Engineer: What is the target?

Analyst: A SpoU-type tRNA/rRNA methyltransferase domain protein from Bacteroidota. The site combines helices, strands and loops, with exposed hydrophobic side chains flanked by arginines. All structures and effects here come from computed models of the interface, not measurements.

Engineer: The target sequence is MSTSAINSSFDKFNHLKLAEIYQKISRPIIITDHLRTPENMGSVLRLAGNIGAKKTIFISDTAQQFRLRRIKKTASTANENTKWEILDEDQLSTFIPADYQIIAIETSEKAESIFEFKFPEKTAFLVGNERYGIRPEILTQADHVVYIPVPGAVSSLNVTHALSVALFEWLRQQHK

The starting minibinder is MSREERLYELASGLVELRIALKEIGEGDESFEEMARYFLPDFSDEEIEEIIRRVIEAVDGDIDHEEAARALARLRRRLS

Take the binder replacements Leu17→Met, Ser30→Leu and Glu33→Tyr. Leu17 touches target Pro38 and Met41, Ser30 touches Trp84, and Glu33 meets Phe66, Trp84 and Arg70. Does binding get better or worse?

Analyst: Much worse, the prediction says. The binder shifts and Tyr33 lies against target Ile71 and Ile86. Salt bridges to Arg70 and Arg69 disappear, which may explain the drop.

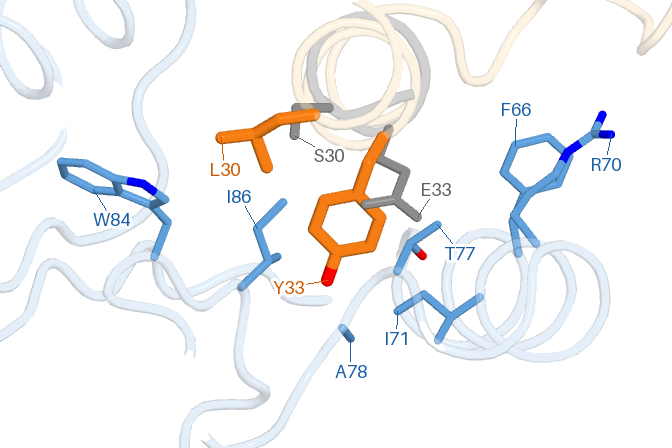
Glu33→Tyr and Ser30→Leu near target Arg70 and Trp84, with old side chains gray, new ones orange and target residues blue. Here and below, any dashes link polar atoms that lie close in one sampled model; the description keeps to bonds found in a majority of the models.

Engineer: Will Glu26→Tyr, Ser30→Asn and Phe38→Arg engage the target more strongly? The first two sit by target Trp84, while Phe38 covers Arg36, Thr37, Pro38 and Met41.

Analyst: No, far less strongly in the model, which finds no reliable placement. Arg38 would bring positive charge to a largely nonpolar patch beside target Arg36.

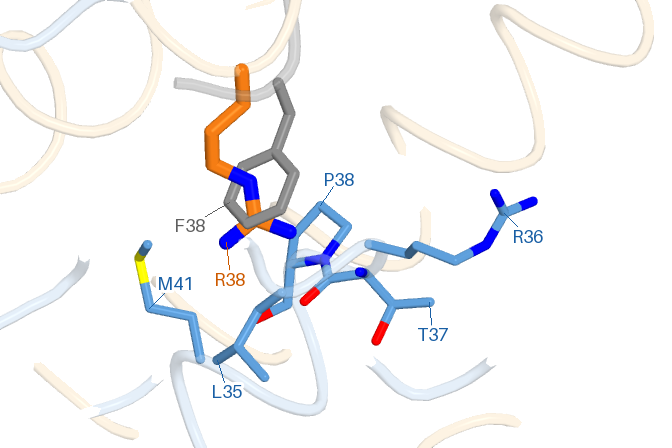
Phe38→Arg, overlaid on the earlier pose, near target Arg36, Pro38 and Met41.

Engineer: Suppose I introduce Glu16→Arg, Glu23→Lys, Glu33→Ser and Phe38→Leu. The glutamates meet target Glu39, Arg46 and Arg70 respectively, and Phe38 lies on Pro38. What happens?

Analyst: Predicted binding decreases sharply, leaving the pose uncertain. Two salt-bridging acids go, and Lys23 would probably repel target Arg46.

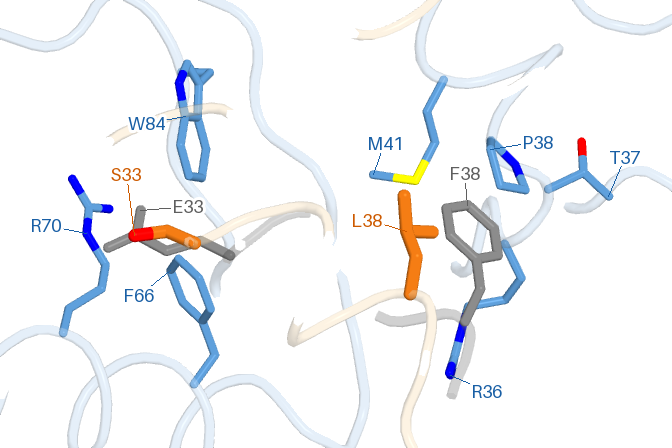
Phe38→Leu and Glu33→Ser near target Pro38, Met41 and Arg70.

Engineer: Good or bad for binding: Leu17→Trp, Glu33→Asp and Asp44→Gln? Leu17 rests on target Pro38 and Met41, and the acids pair with Arg70 and Arg69.

Analyst: Very bad, as modelled, with no dependable pose. Tryptophan may be too bulky, and aspartate keeps the charge but shortens its reach.

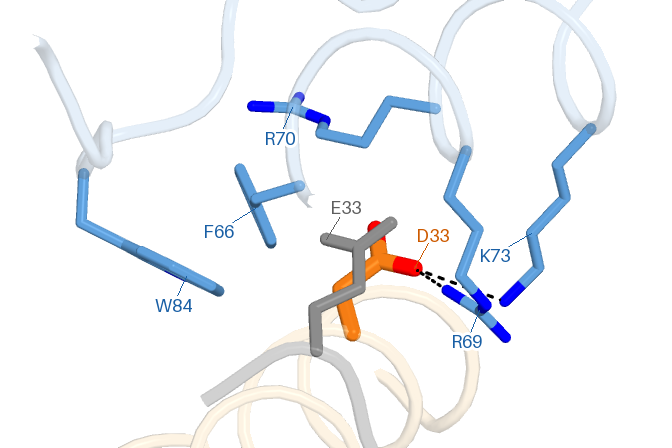
Glu33→Asp near target Phe66, Arg70 and Trp84.

Engineer: What is the effect of Glu23→Leu, Tyr37→Met and Phe38→Met? Glu23 pairs with target Arg46, Tyr37 hydrogen-bonds to the Leu35 and Ile59 backbone, and both rings touch Met41.

Analyst: Strongly negative, by prediction. No convincing complex forms, plausibly because flexible methionines replace two broad rings while the salt bridge also goes.

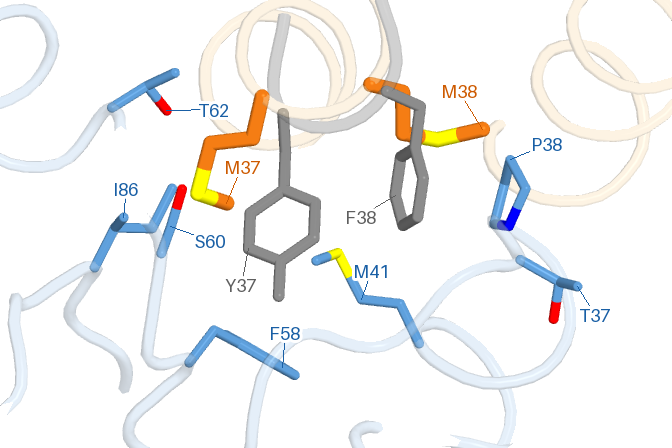
Tyr37→Met and Phe38→Met, overlaid on the earlier pose, near target Pro38, Met41 and Phe58.

Engineer: Better or worse with Glu16→Ala, Leu21→Ala and Met34→Leu? Glu16 touches target Glu39, Leu21 touches Leu45, and Met34 meets Met41, Leu45 and Trp84.

Analyst: Better, the model suggests, so this mutant becomes the running best. Leu34 adds target Phe58 to those contacts, and binder Glu26 gains a hydrogen bond to Trp84, although Ala21 loses steady contact. Closer hydrophobic fit or removing an acid beside target Glu39 could each help.

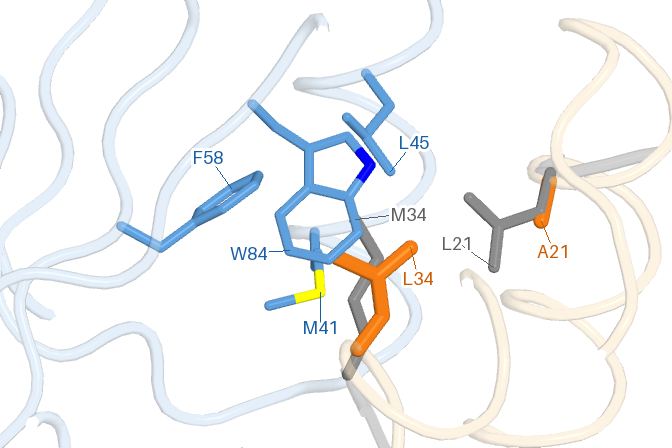
Met34→Leu and Leu21→Ala near target Met41, Leu45, Phe58 and Trp84.

Engineer: On that background, will Glu33→Ile, Arg36→Ser and Pro40→Gln bind more strongly? Glu33 pairs with target Arg70, binder Arg36 sits against Arg69, and Pro40 grazes Thr62.

Analyst: No, much less strongly, by prediction. The binder moves, Ile33 only brushes target Ile86, and Tyr37 loses its bond to Ile59. Losing the salt bridge may loosen the second helix.

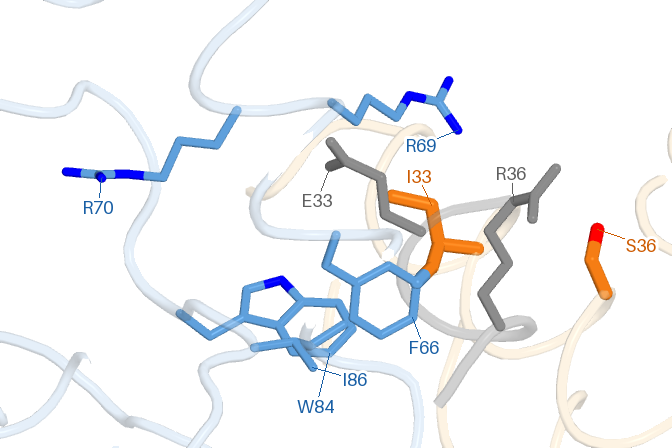
Glu33→Ile and Arg36→Ser near target Arg69, Arg70 and Ile86.

Engineer: What happens with Leu14→Met, Ala16→Ser, Glu29→Arg and Phe38→Trp? Leu14 and Phe38 contact target Pro38, while Ala16 skims Glu39 and Glu29 skims Lys73.

Analyst: Expected binding drops steeply, and no pose is trustworthy. Tryptophan may overfill the space, and Arg29 could repel target Lys73.

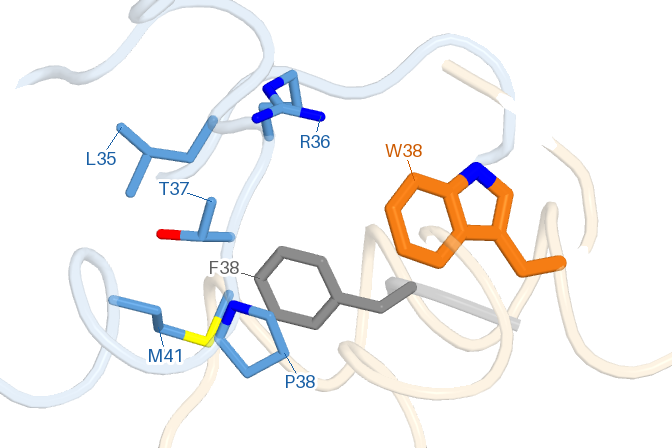
Phe38→Trp, overlaid on the earlier pose, near target Thr37, Pro38 and Met41.

Engineer: Good or bad: Ser30→Ala, Glu33→Gln and Tyr37→Phe? Ser30 grazes target Trp84, Glu33 pairs with Arg70, and Tyr37 bonds to the Leu35 and Ile59 backbone.

Analyst: Very bad, in the prediction. Gln33 hydrogen-bonds to target Thr77 instead, and Phe37 touches Met41, Ser60 and Phe66 without the backbone bonds. Similar shapes apparently cannot make up for the missing charge and hydroxyl together.

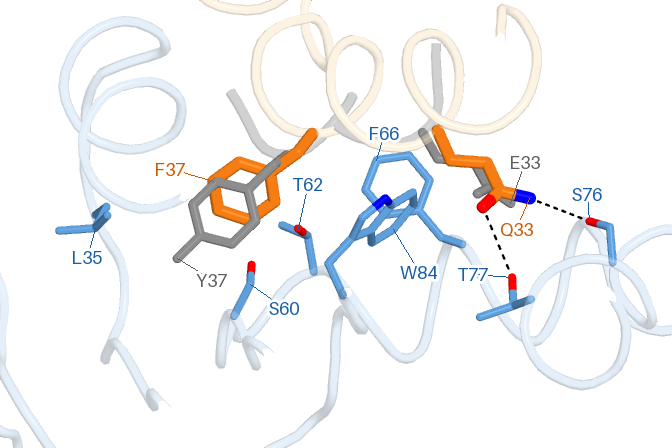
Tyr37→Phe and Glu33→Gln near target Leu35, Ser60, Phe66 and Thr77.

Engineer: What is the effect of Gly13→Arg, Leu17→Ile and Leu34→Val? Gly13 lies just off target Pro38 and Glu39, and both leucines contact Met41.

Analyst: The computed effect is strongly negative, with no settled pose. Arginine may crowd the first helix's approach, and beta-branched residues suit helices less well than leucine.

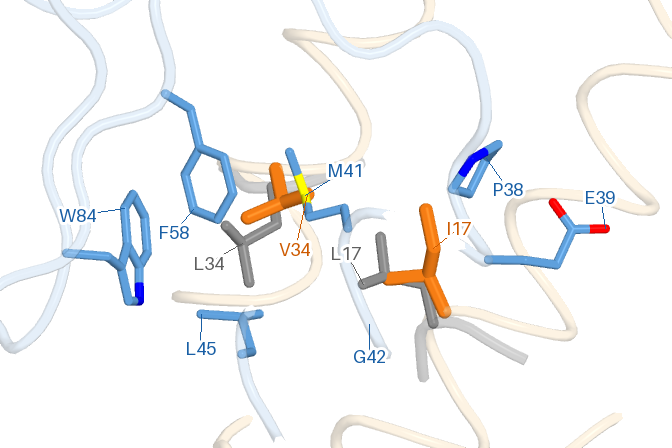
Leu34→Val and Leu17→Ile, overlaid on the earlier pose, near target Pro38, Met41 and Trp84.

Engineer: Better or worse with Ile24→Val, Arg36→Ser, Ile62→Val and Arg75→Met? Ile24 touches target Leu45, binder Arg36 neighbors Arg69, and the other two make no lasting contact.

Analyst: Better, according to the model, and all four carry forward into the running best. Val24 touches target Leu45 and Arg46, while Ser36 and Tyr37 pick up Phe66. Relief of repulsion from target Arg69 may contribute, but Ser36 also appeared in a poorer mutant, so it cannot take the credit alone.

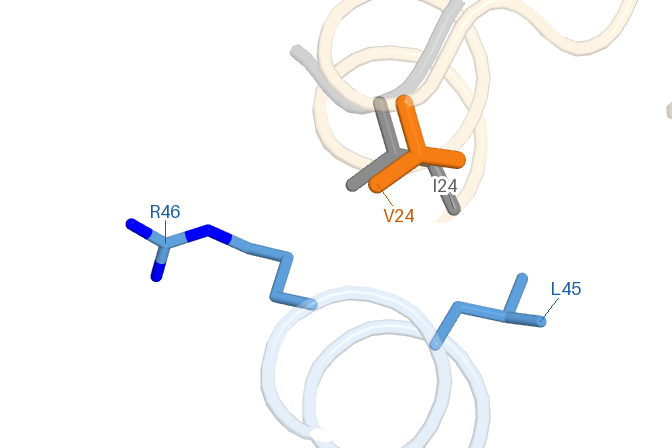
Ile24→Val near target Leu45 and Arg46.

Engineer: Will Glu29→Ile, Ser36→Ala and Phe38→Lys strengthen binding? They currently lie by target Lys73, Phe66 and Pro38, respectively.

Analyst: No, it is predicted to be far weaker, without a credible pose. Lysine probably suits the nonpolar patch poorly, especially beside target Arg36.

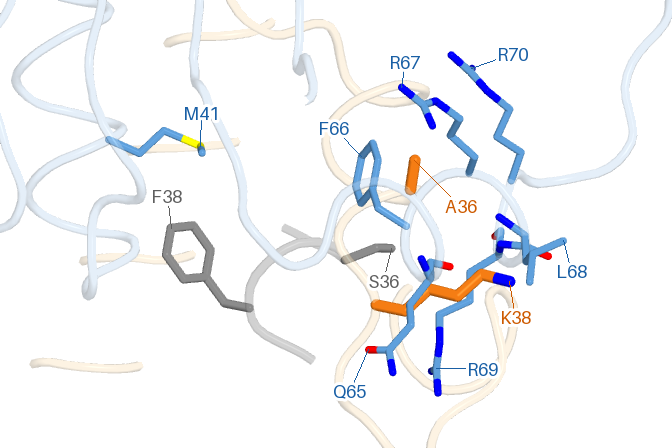
Phe38→Lys and Ser36→Ala, overlaid on the earlier pose, near target Met41, Phe66 and Arg69.

Engineer: What happens if I introduce Leu34→Met, Pro40→Glu and Asp61→Gly? Leu34 contacts target Met41, Phe58 and Trp84, Pro40 grazes Gln65, and Asp61 has no steady partner.

Analyst: Modelled binding decreases. Glu40 hydrogen-bonds to target Thr62, but Met34 trades Phe58 for Leu45, and Ser36 and Tyr37 lose Phe66. This fits a preference for leucine at binder position 34 without isolating it.

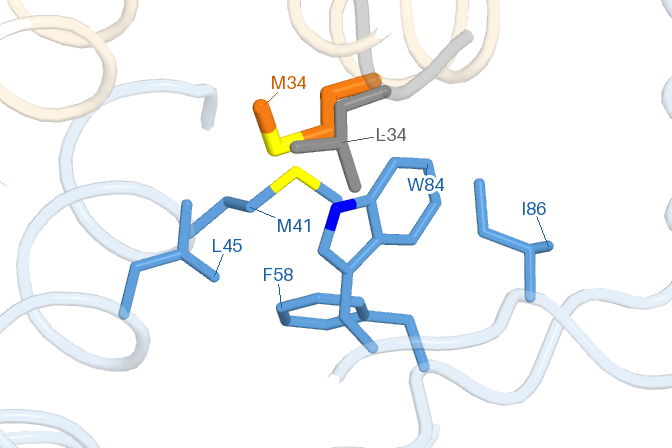
Leu34→Met near target Met41, Leu45, Phe58 and Trp84.

Engineer: Good or bad: Gly13→His, Ala20→Tyr and Glu29→Trp? Gly13 skims target Pro38 and Glu39, Ala20 sits against Gly42 and Arg46, and Glu29 skims Lys73.

Analyst: Very bad, the model indicates, and the placement is unresolved. Alanine lets the helix lie close to target Gly42, where tyrosine likely has no room.

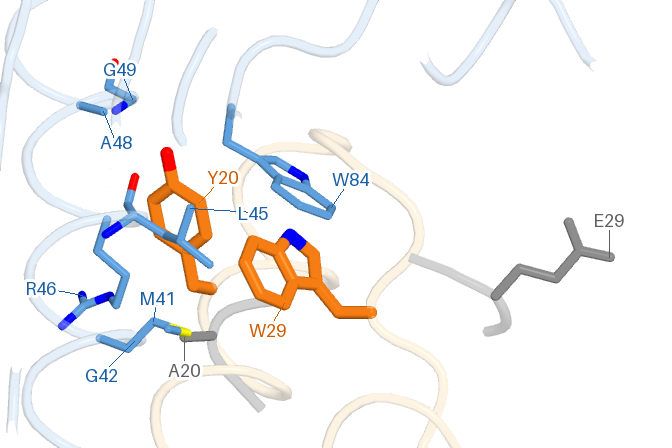
Ala20→Tyr and Glu29→Trp, overlaid on the earlier pose, near target Gly42, Arg46 and Trp84.

Engineer: What is the effect of Leu17→Glu, Glu32→Asp and Asp44→Phe? Leu17 covers target Pro38 and Met41, Glu32 has no regular contact, and Asp44 now only brushes Arg69.

Analyst: Strongly negative in the prediction, with no firm pose. Burying a carboxylate against those hydrophobic residues would probably be costly.

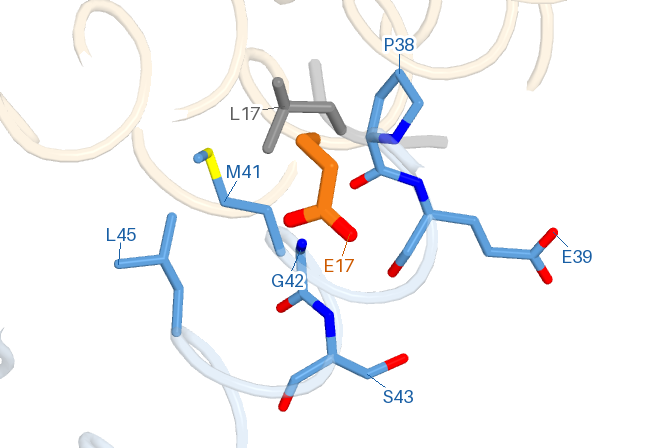
Leu17→Glu, overlaid on the earlier pose, near target Pro38, Glu39 and Met41.

Engineer: Better or worse with Glu23→Gln, Glu29→His, Glu32→Gln and Phe38→Leu? Glu23 pairs with target Arg46, Glu29 grazes Lys73, Glu32 is free, and Phe38 spans Arg36, Thr37, Pro38 and Met41.

Analyst: Much worse, as computed. Gln23 hydrogen-bonds to target Arg46 without the charge pairing, Leu38 keeps only Pro38 and Met41, and binder Leu14 and Leu17 leave Pro38. Both the electrostatics and the packing probably suffer.

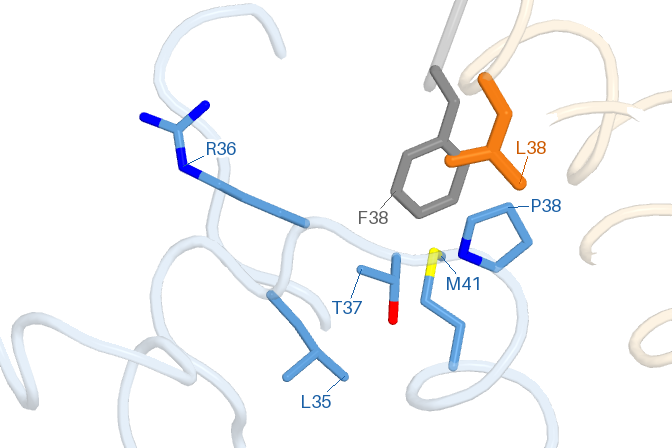
Phe38→Leu near target Arg36, Thr37, Pro38 and Met41.

Engineer: Which design is best overall?

Analyst: The one carrying Glu16→Ala, Leu21→Ala, Ile24→Val, Met34→Leu, Arg36→Ser, Ile62→Val and Arg75→Met. Its predicted binding is far better than the starting design's, and its modelled interface is confident. The sequence is MSREERLYELASGLVALRIAAKEVGEGDESFEELASYFLPDFSDEEIEEIIRRVIEAVDGDVDHEEAARALARLMRRLS

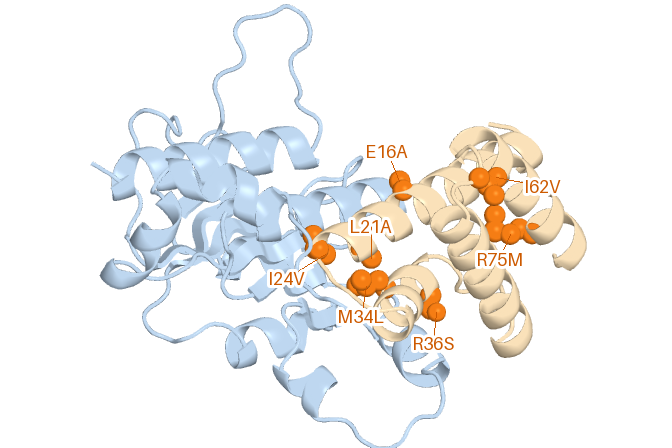
The final complex, with the target pale blue, the binder pale orange and side chains that differ from the start as orange spheres.

Engineer: What does this target want from a binder?

Analyst: The predictions favor a close hydrophobic fit flanked by acids, though every mutant combines replacements, so individual roles are inferred. Binder Leu10, Leu14, Leu17 and Phe38 surround target Pro38. Leu34 meets Met41, Phe58 and Trp84, while Tyr37 lies against Met41, Ser60, Phe66 and Ile86. Small Ala20 fits over target Gly42, with Val24 on Leu45 and Ser36 on Phe66. Glu23 and Glu33 pair with target Arg46 and Arg70, and Glu26 hydrogen-bonds to Trp84.

On the binder, the predictions argue against bulk at positions 13 and 20, charge at 17 and 38, replacing either ring at 37 and 38, losing the glutamates at 23 and 33, and placing positive side chains opposite the target's arginines.